Interviewer: A methionine on a helix of the target, a bacterial antibiotic biosynthesis monooxygenase, sits ringed by side chains of our starting nanobody.

The target is: MTESKTRYGFTGSFKTKPGKGADMIAILLQAAESVRTAKGCHLYIISQDEKDPDNIHVFETWDSREDHDNSLKMEDSKGLIAQAMPLLEGKPQGMSLKVFGGAGLK

The starting binder is: QWQLVESGGGLVQAGGSLRLSCTASGFTFSLLVMGWYRQTAGNEREWVAFIDTDGITKYADSVKGRFTISRDNAKNTVYLQMNSLKPEDTAVYYCAALSAYNIFDFHWGQGTPVTVSS

Computed backbone of the complex, before any changes:
Amino acid sequence: MTESKTRYGFTGSFKTKPGKGADMIAILLQAAESVRTAKGCHLYIISQDEKDPDNIHVFETWDSREDHDNSLKMEDSKGLIAQAMPLLEGKPQGMSLKVFGGAGLK
Amino acid sequence: QWQLVESGGGLVQAGGSLRLSCTASGFTFSLLVMGWYRQTAGNEREWVAFIDTDGITKYADSVKGRFTISRDNAKNTVYLQMNSLKPEDTAVYYCAALSAYNIFDFHWGQGTPVTVSS
Repeated sequence: MTESKTRYGFTGSFKTKPGKGADMIAILLQAAESVRTAKGCHLYIISQDEKDPDNIHVFETWDSREDHDNSLKMEDSKGLIAQAMPLLEGKPQGMSLKVFGGAGLK
Repeated sequence: QWQLVESGGGLVQAGGSLRLSCTASGFTFSLLVMGWYRQTAGNEREWVAFIDTDGITKYADSVKGRFTISRDNAKNTVYLQMNSLKPEDTAVYYCAALSAYNIFDFHWGQGTPVTVSS
């Protein structure tokens, strides 16, 4: 086991109201831009289901849960998350992960 | 464990008013975006209103001018004042809590039924 570093990850998905997938992606890409310089962020990936444009996935990796939590206290992200509420059709689903590394992670 | 408890629903005649309350526990309430959804039988839940951590509000077009959302962080409570009620406002109303820091930390309460008679 390579124990030099175990990082925090998150994977999740949600469904938008019909025809609102692109609007949600725009919101999430703005949130992703705000974390570009955040301490400890390695990946913040916004994806769309190829078969369902309203099914949106997020994958994140961070040095730690603390770095992730601190970044969300930055002023830029609070208003963006609230804007997602009107676009959601159902409850977002996701899980926190222990990240052991992988191709593409430094 | 977290809990969201709605109250204030009931039967009211068209043109009347109701005030819904939702008390949250097991959260850091000041870090939550609070909102209300509603659902009629056989349909998806419909967003009604939110109030963010800075007190900024937004409403669905169908309720603008009639409904007002507010929050009292000292009481961990969000309110929905519903005025000029119409029969189409009949639904189960759900309190919703969304972490300002994690879109996937999203919760609904058990719901409080509202019936508006014509």

Designer: That is target M85, with each chain numbered sequentially rather than by an antibody scheme. Every structure and outcome here is a computed prediction, untested by experiment.

Interviewer: Binder F106, in CDR3, rests against target M85, L88, K91 and P92. Does F106Y improve binding?

Designer: No, predicted binding is far worse, with no reliable placement. The added hydroxyl may lack room or a polar partner there.

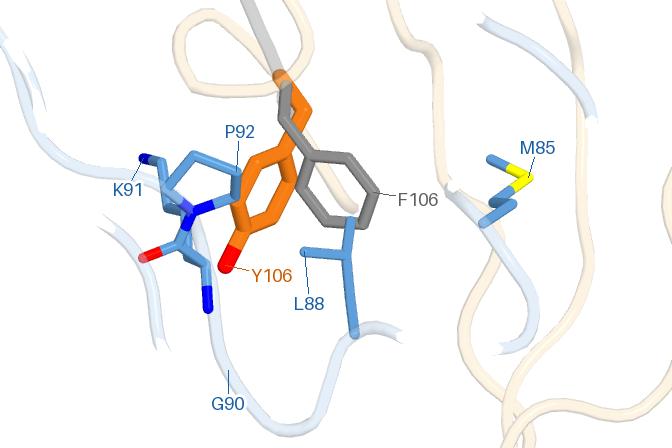
F106Y beside target M85, L88, K91 and P92, with the old side chain gray, the new orange and target residues blue. The close-ups each come from a single predicted structure, whose polar contacts are dashed; the discussion ignores those that don't recur across predictions.

Interviewer: Characterise M34Y+F50K+F104L. Binder M34 grazes target M85, F50 covers target A82, Q83, M85 and P86, and F104 meets target F10, G12, S13, F14, V58, P92 and Q93.

Designer: Unfavourable: predicted binding suffers. Y34 still grazes M85, L104 keeps F10, G12 and F14, and binder Y101 gains a hydrogen bond to target E75's backbone. K50 hardly reaches the helix, whose largely nonpolar face may suit lysine poorly.

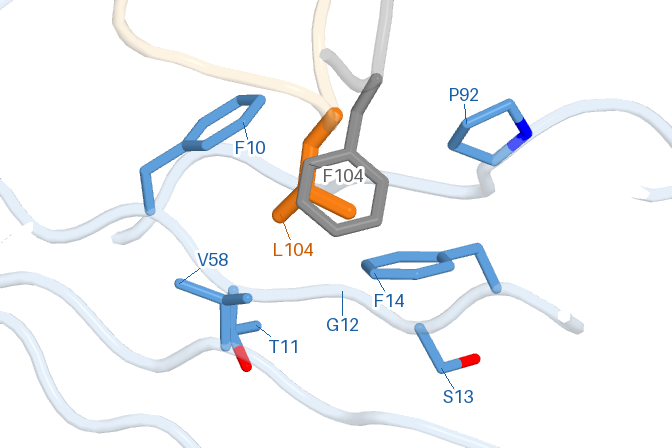
F104L beside target F10, G12, F14 and V58.

Interviewer: Binder A96 skims target M85, and F104 lies against the target's strands. What does A96M+F104L do to the complex?

Designer: It greatly weakens the modelled complex, leaving no dependable pose. Methionine may crowd M85, though neither change is isolated.

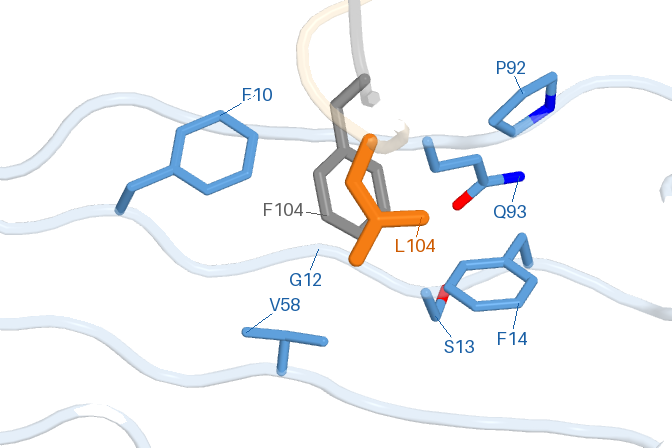
F104L with target F10, F14, V58 and P92.

Interviewer: Binder D54 sits near the like charge of target E75, L98 contacts target I81 and M85, and A100 brushes I81. Does D54F+L98Q+A100V help?

Designer: No, computed binding falls sharply and the placement is uncertain. A polar glutamine between hydrophobic residues could outweigh any relief of charge repulsion.

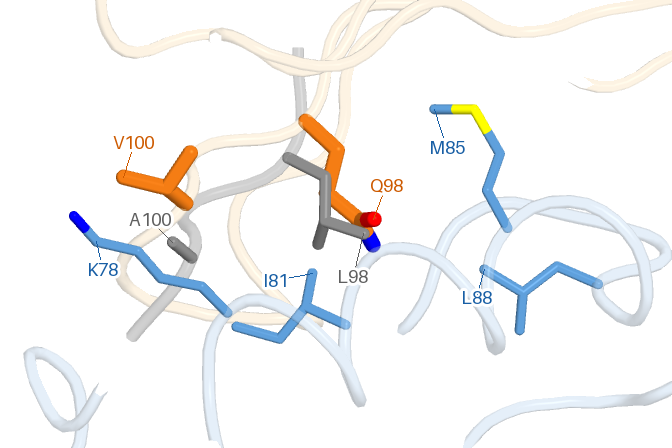
A100V and L98Q near target I81 and M85.

Interviewer: How would you characterise L98Y+Y101N+F104T? Binder L98 meets the target helix, Y101 just reaches target K78, and F104 covers the strands.

Designer: Very unfavourable in prediction, with no settled pose. Threonine may cover too little of the strands, or tyrosine may crowd the helix.

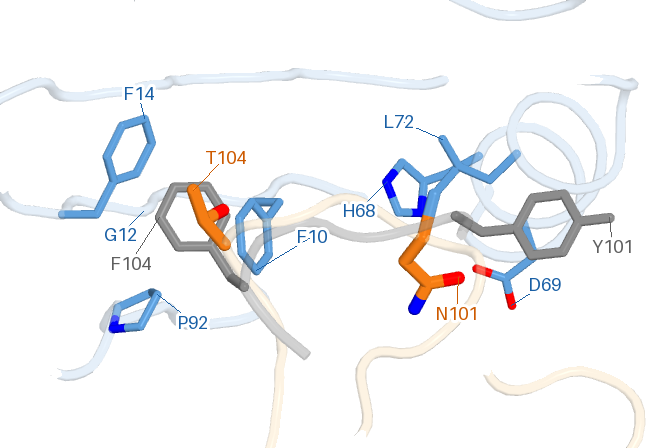
F104T and Y101N with target F10, F14, H68 and L72.

Interviewer: Binder A100 has only a glancing contact with target I81. What does A100F do?

Designer: It weakens the predicted complex. F100 reaches target E75, D76 and I81, but binder V33 loses target A82 and binder F50 loses target P86. The ring seems to gain its contacts by shifting the binder along the helix.

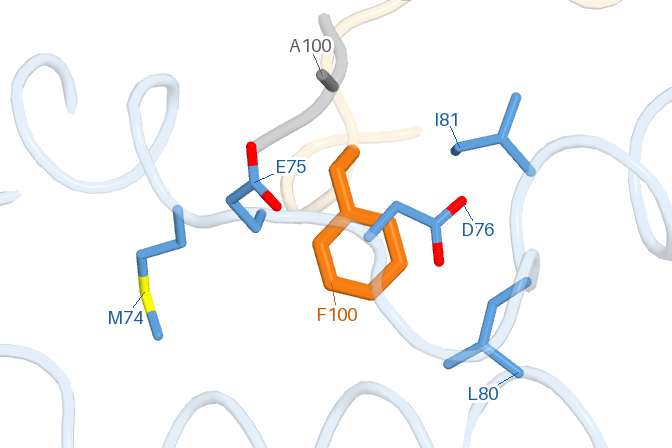
A100F beside target E75, D76 and I81.

Interviewer: Binder G35 and A96 both skim target M85, while L98 presses against it. Does G35A+A96L+L98M bind better?

Designer: No, it is expected to bind far worse, and no trustworthy pose emerges. The small residues probably leave the space M85 needs.

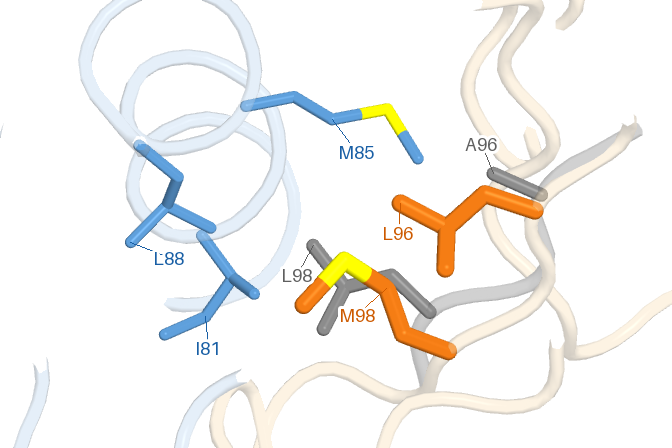
L98M and A96L near target I81, M85 and L88.

Interviewer: Characterise F50I+L98F. Binder F50 spans the target helix from A82 to P86, and L98 touches target I81 and M85.

Designer: Unfavourable: modelled binding suffers. I50 gives up Q83 and P86, F98 trades I81 for target L88, and binder V33 and W47 lose helix contacts too. Moving the aromatic bulk apparently spoils the fit.

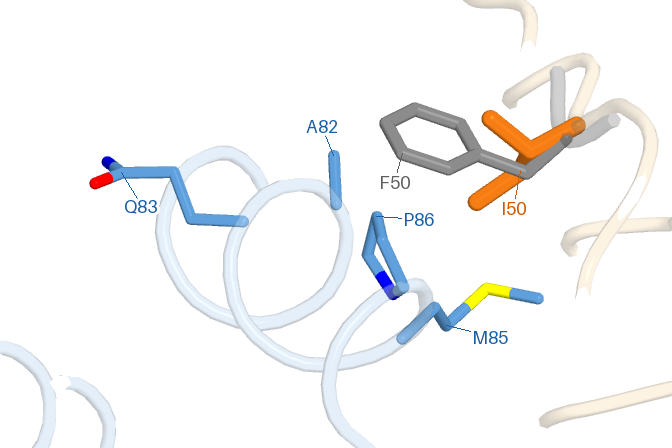
F50I beside target A82, Q83, M85 and P86.

Interviewer: Binder V33, in CDR1, contacts target A82 and M85. What does V33T do to the complex?

Designer: Nothing notable to its predicted strength. Threonine keeps both contacts, probably because it is shaped like valine, and binder D54 is no longer close to target E75. The starting design remains the parent, on which the next change is made.

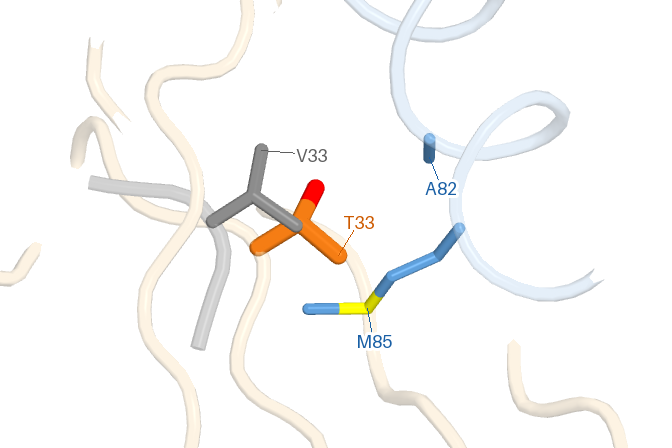
V33T beside target A82 and M85.

Interviewer: Binder Y101 brushes target K78, and F106 sits by target M85 and P92. Does Y101F+F106Y raise binding?

Designer: No, predicted binding drops steeply, without a reliable pose. F106Y did that alone, so it is the likelier cause.

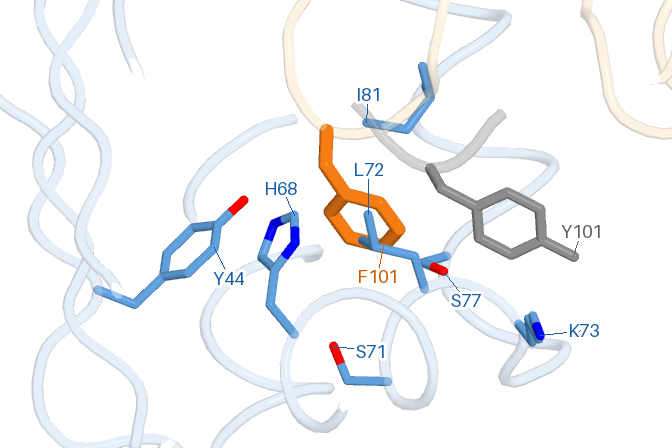
Y101F with target Y44, H68, L72 and I81.

Interviewer: What is your assessment of A96E, where the binder's alanine only skims target M85?

Designer: Strongly unfavourable, as computed, with the placement unresolved. Glutamate would probably bury both bulk and charge beside the methionine.

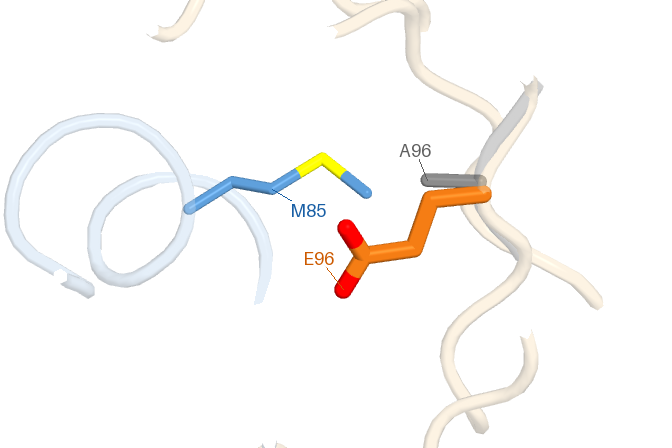
A96E beside target M85.

Interviewer: And what does A96W do at that same light contact?

Designer: It severely weakens the modelled complex, again without a clear pose. Every larger residue tried here accompanies a large loss, charged or not, which suggests a size limit.

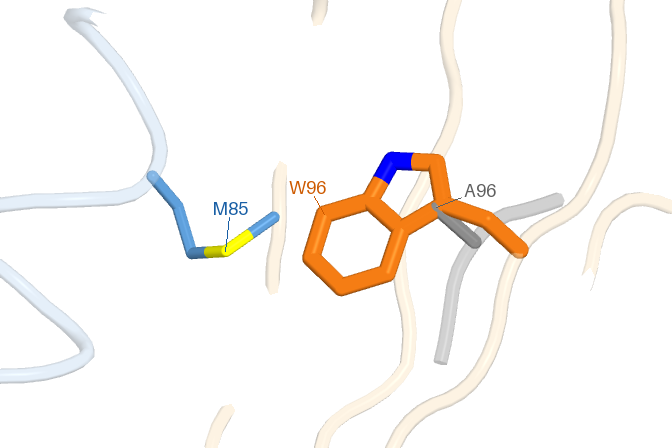
A96W beside target M85.

Interviewer: Binder F104 lies across target F10, G12, S13, F14, V58, P92 and Q93. Does F104L alone bind better?

Designer: Yes, predicted binding goes up, and this becomes the parent. L104 contacts target F10, T11, G12, V58 and G94. Binder N102 gains a hydrogen bond to target E60, while binder F27 and I103 reach target L72 and L28 respectively. A smaller hydrophobe may let CDR3 settle better, so the earlier losses with F104L probably came from its companions.

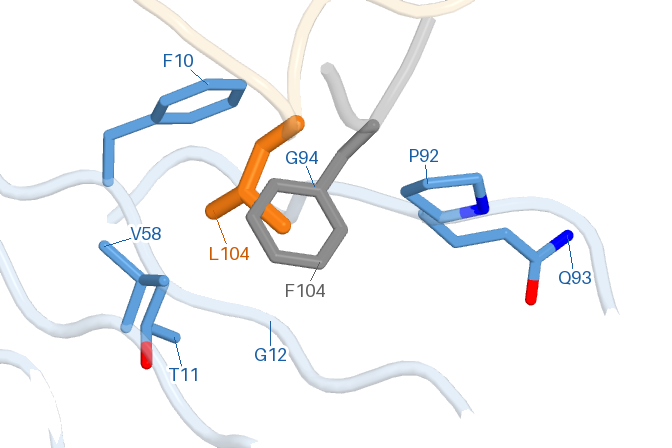
F104L among target F10, T11, G12, V58 and G94.

Interviewer: Characterise L98I+D105S. In this parent, binder L98 touches target I81 and M85, and D105 leans on target L72.

Designer: Favourable: computed binding improves, and both changes carry forward. I98 keeps its partners, while S105 only brushes L72. Binder F27, Y37 and A100 gain contact with target K73, M85 and L72 respectively, although binder S99 and Y101 lose some contacts. Removing a charge beside leucine may help, but the credit cannot be divided.

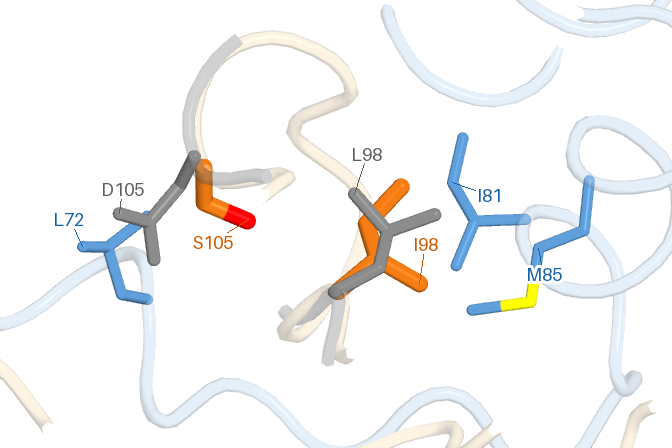
L98I and D105S with target L72, I81 and M85.

Interviewer: Binder N102 hydrogen-bonds to target E60 and touches L72, while L104 covers the target's strands. What does N102S+L104A do?

Designer: It weakens the predicted complex greatly. S102 loses the hydrogen bond, and A104 picks up target F14 but loses F10 and T11. Alanine may be too short to fill that hydrophobic surface.

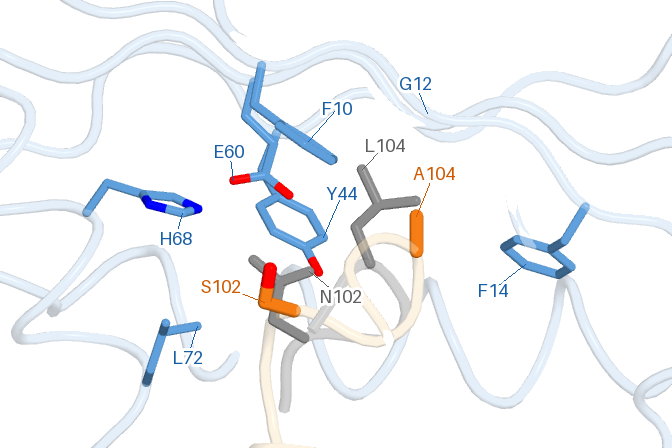
L104A and N102S near target F10, F14, E60 and L72.

Interviewer: Binder F27 contacts target L72 and K73. Binder Y101 lies against target A31, S34 and M74 through D76, hydrogen-bonding to E75's backbone. Does F27H+Y101F help?

Designer: No, it is predicted to bind worse. F101 keeps those neighbours but lacks the hydrogen bond. That may matter more than the new bonds from binder H27 and T53 to the target backbone at L72 and D76, though histidine could carry its own cost.

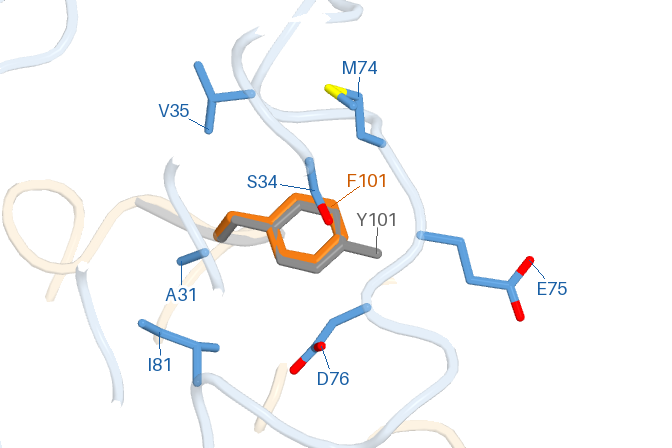
Y101F among target A31, S34, M74, E75 and D76.

Interviewer: Characterise L31V+S99A+N102S. Binder L31 touches target K73, S99 grazes target L72, and N102 bonds to target E60.

Designer: Favourable: modelled binding improves, making this the parent. V31 and A99 keep similar contacts and S102 loses the bond, while binder Y101 gains target V35 and binder I103 gains target P92. Smaller side chains may let the loop seat better. This also points to L104A as the earlier problem.

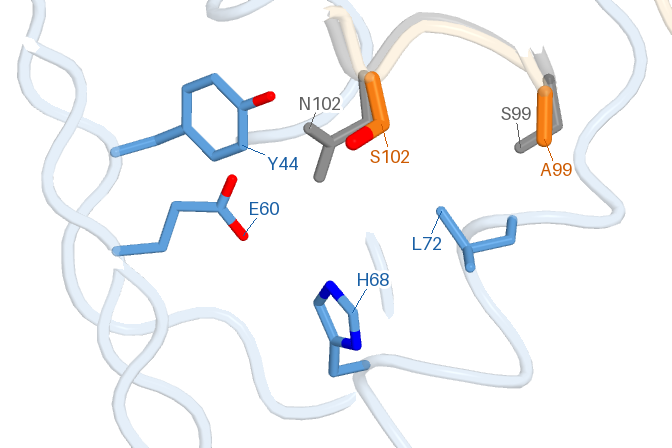
N102S and S99A near target Y44, E60 and L72.

Interviewer: Binder T28 skims target K73, V31 rests on it, and S102 lightly meets target Y44, E60 and L72. What does T28S+V31I+S102T do?

Designer: It weakens the computed complex sharply. S28 has no lasting contact, I31 keeps K73, T102 presses on L72, and binder I103 loses target P92. These modest shifts do not explain so large a loss.

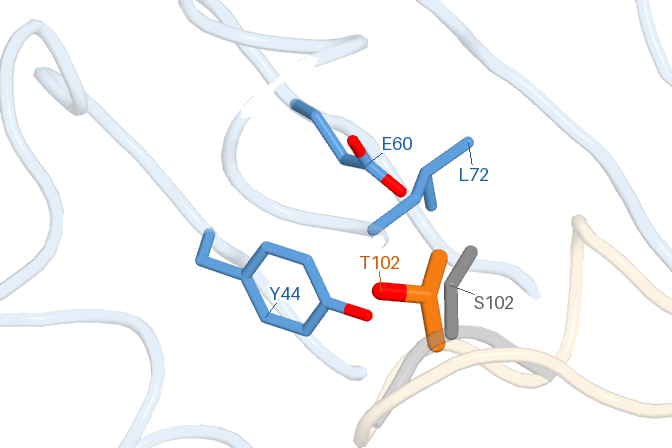
S102T beside target Y44, E60 and L72.

Interviewer: Which design comes out best overall?

Designer: The one carrying L31V+L98I+S99A+N102S+F104L+D105S. It is predicted to bind far better than the start, with a confidently modelled interface.

Its sequence is: QWQLVESGGGLVQAGGSLRLSCTASGFTFSVLVMGWYRQTAGNEREWVAFIDTDGITKYADSVKGRFTISRDNAKNTVYLQMNSLKPEDTAVYYCAAIAAYSILSFHWGQGTPVTVSS

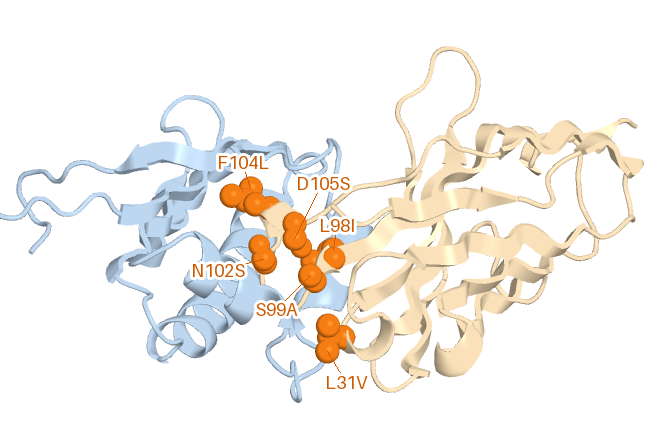
The final complex, with the target pale blue, the binder pale orange and side chains that differ from the start as orange spheres.

Interviewer: So what does this target want from a binder?

Designer: The predictions favour a hydrophobic cradle for target M85, formed by binder V33, Y37, W47, F50 and I98, with Y37 hydrogen-bonding to its backbone. Threonine is tolerated at 33. Alanine is favoured at 96, and probably glycine at 35.

In CDR3, they favour leucine at 104 against the target's strands, I103 beside target F14 and L28, and phenylalanine at 106 against target L88, K91 and P92. Tyrosine at 101 supplies a hydrogen bond to target E75's backbone. Small residues at 99, 102 and 105 also fit, though that evidence comes from combined changes.

They argue against bulk or charge at 96, phenylalanine at 100 and a hydroxyl at 106. Less certainly, they discourage losing the ring at 50, polar or aromatic residues at 98, and shrinking 104 below leucine.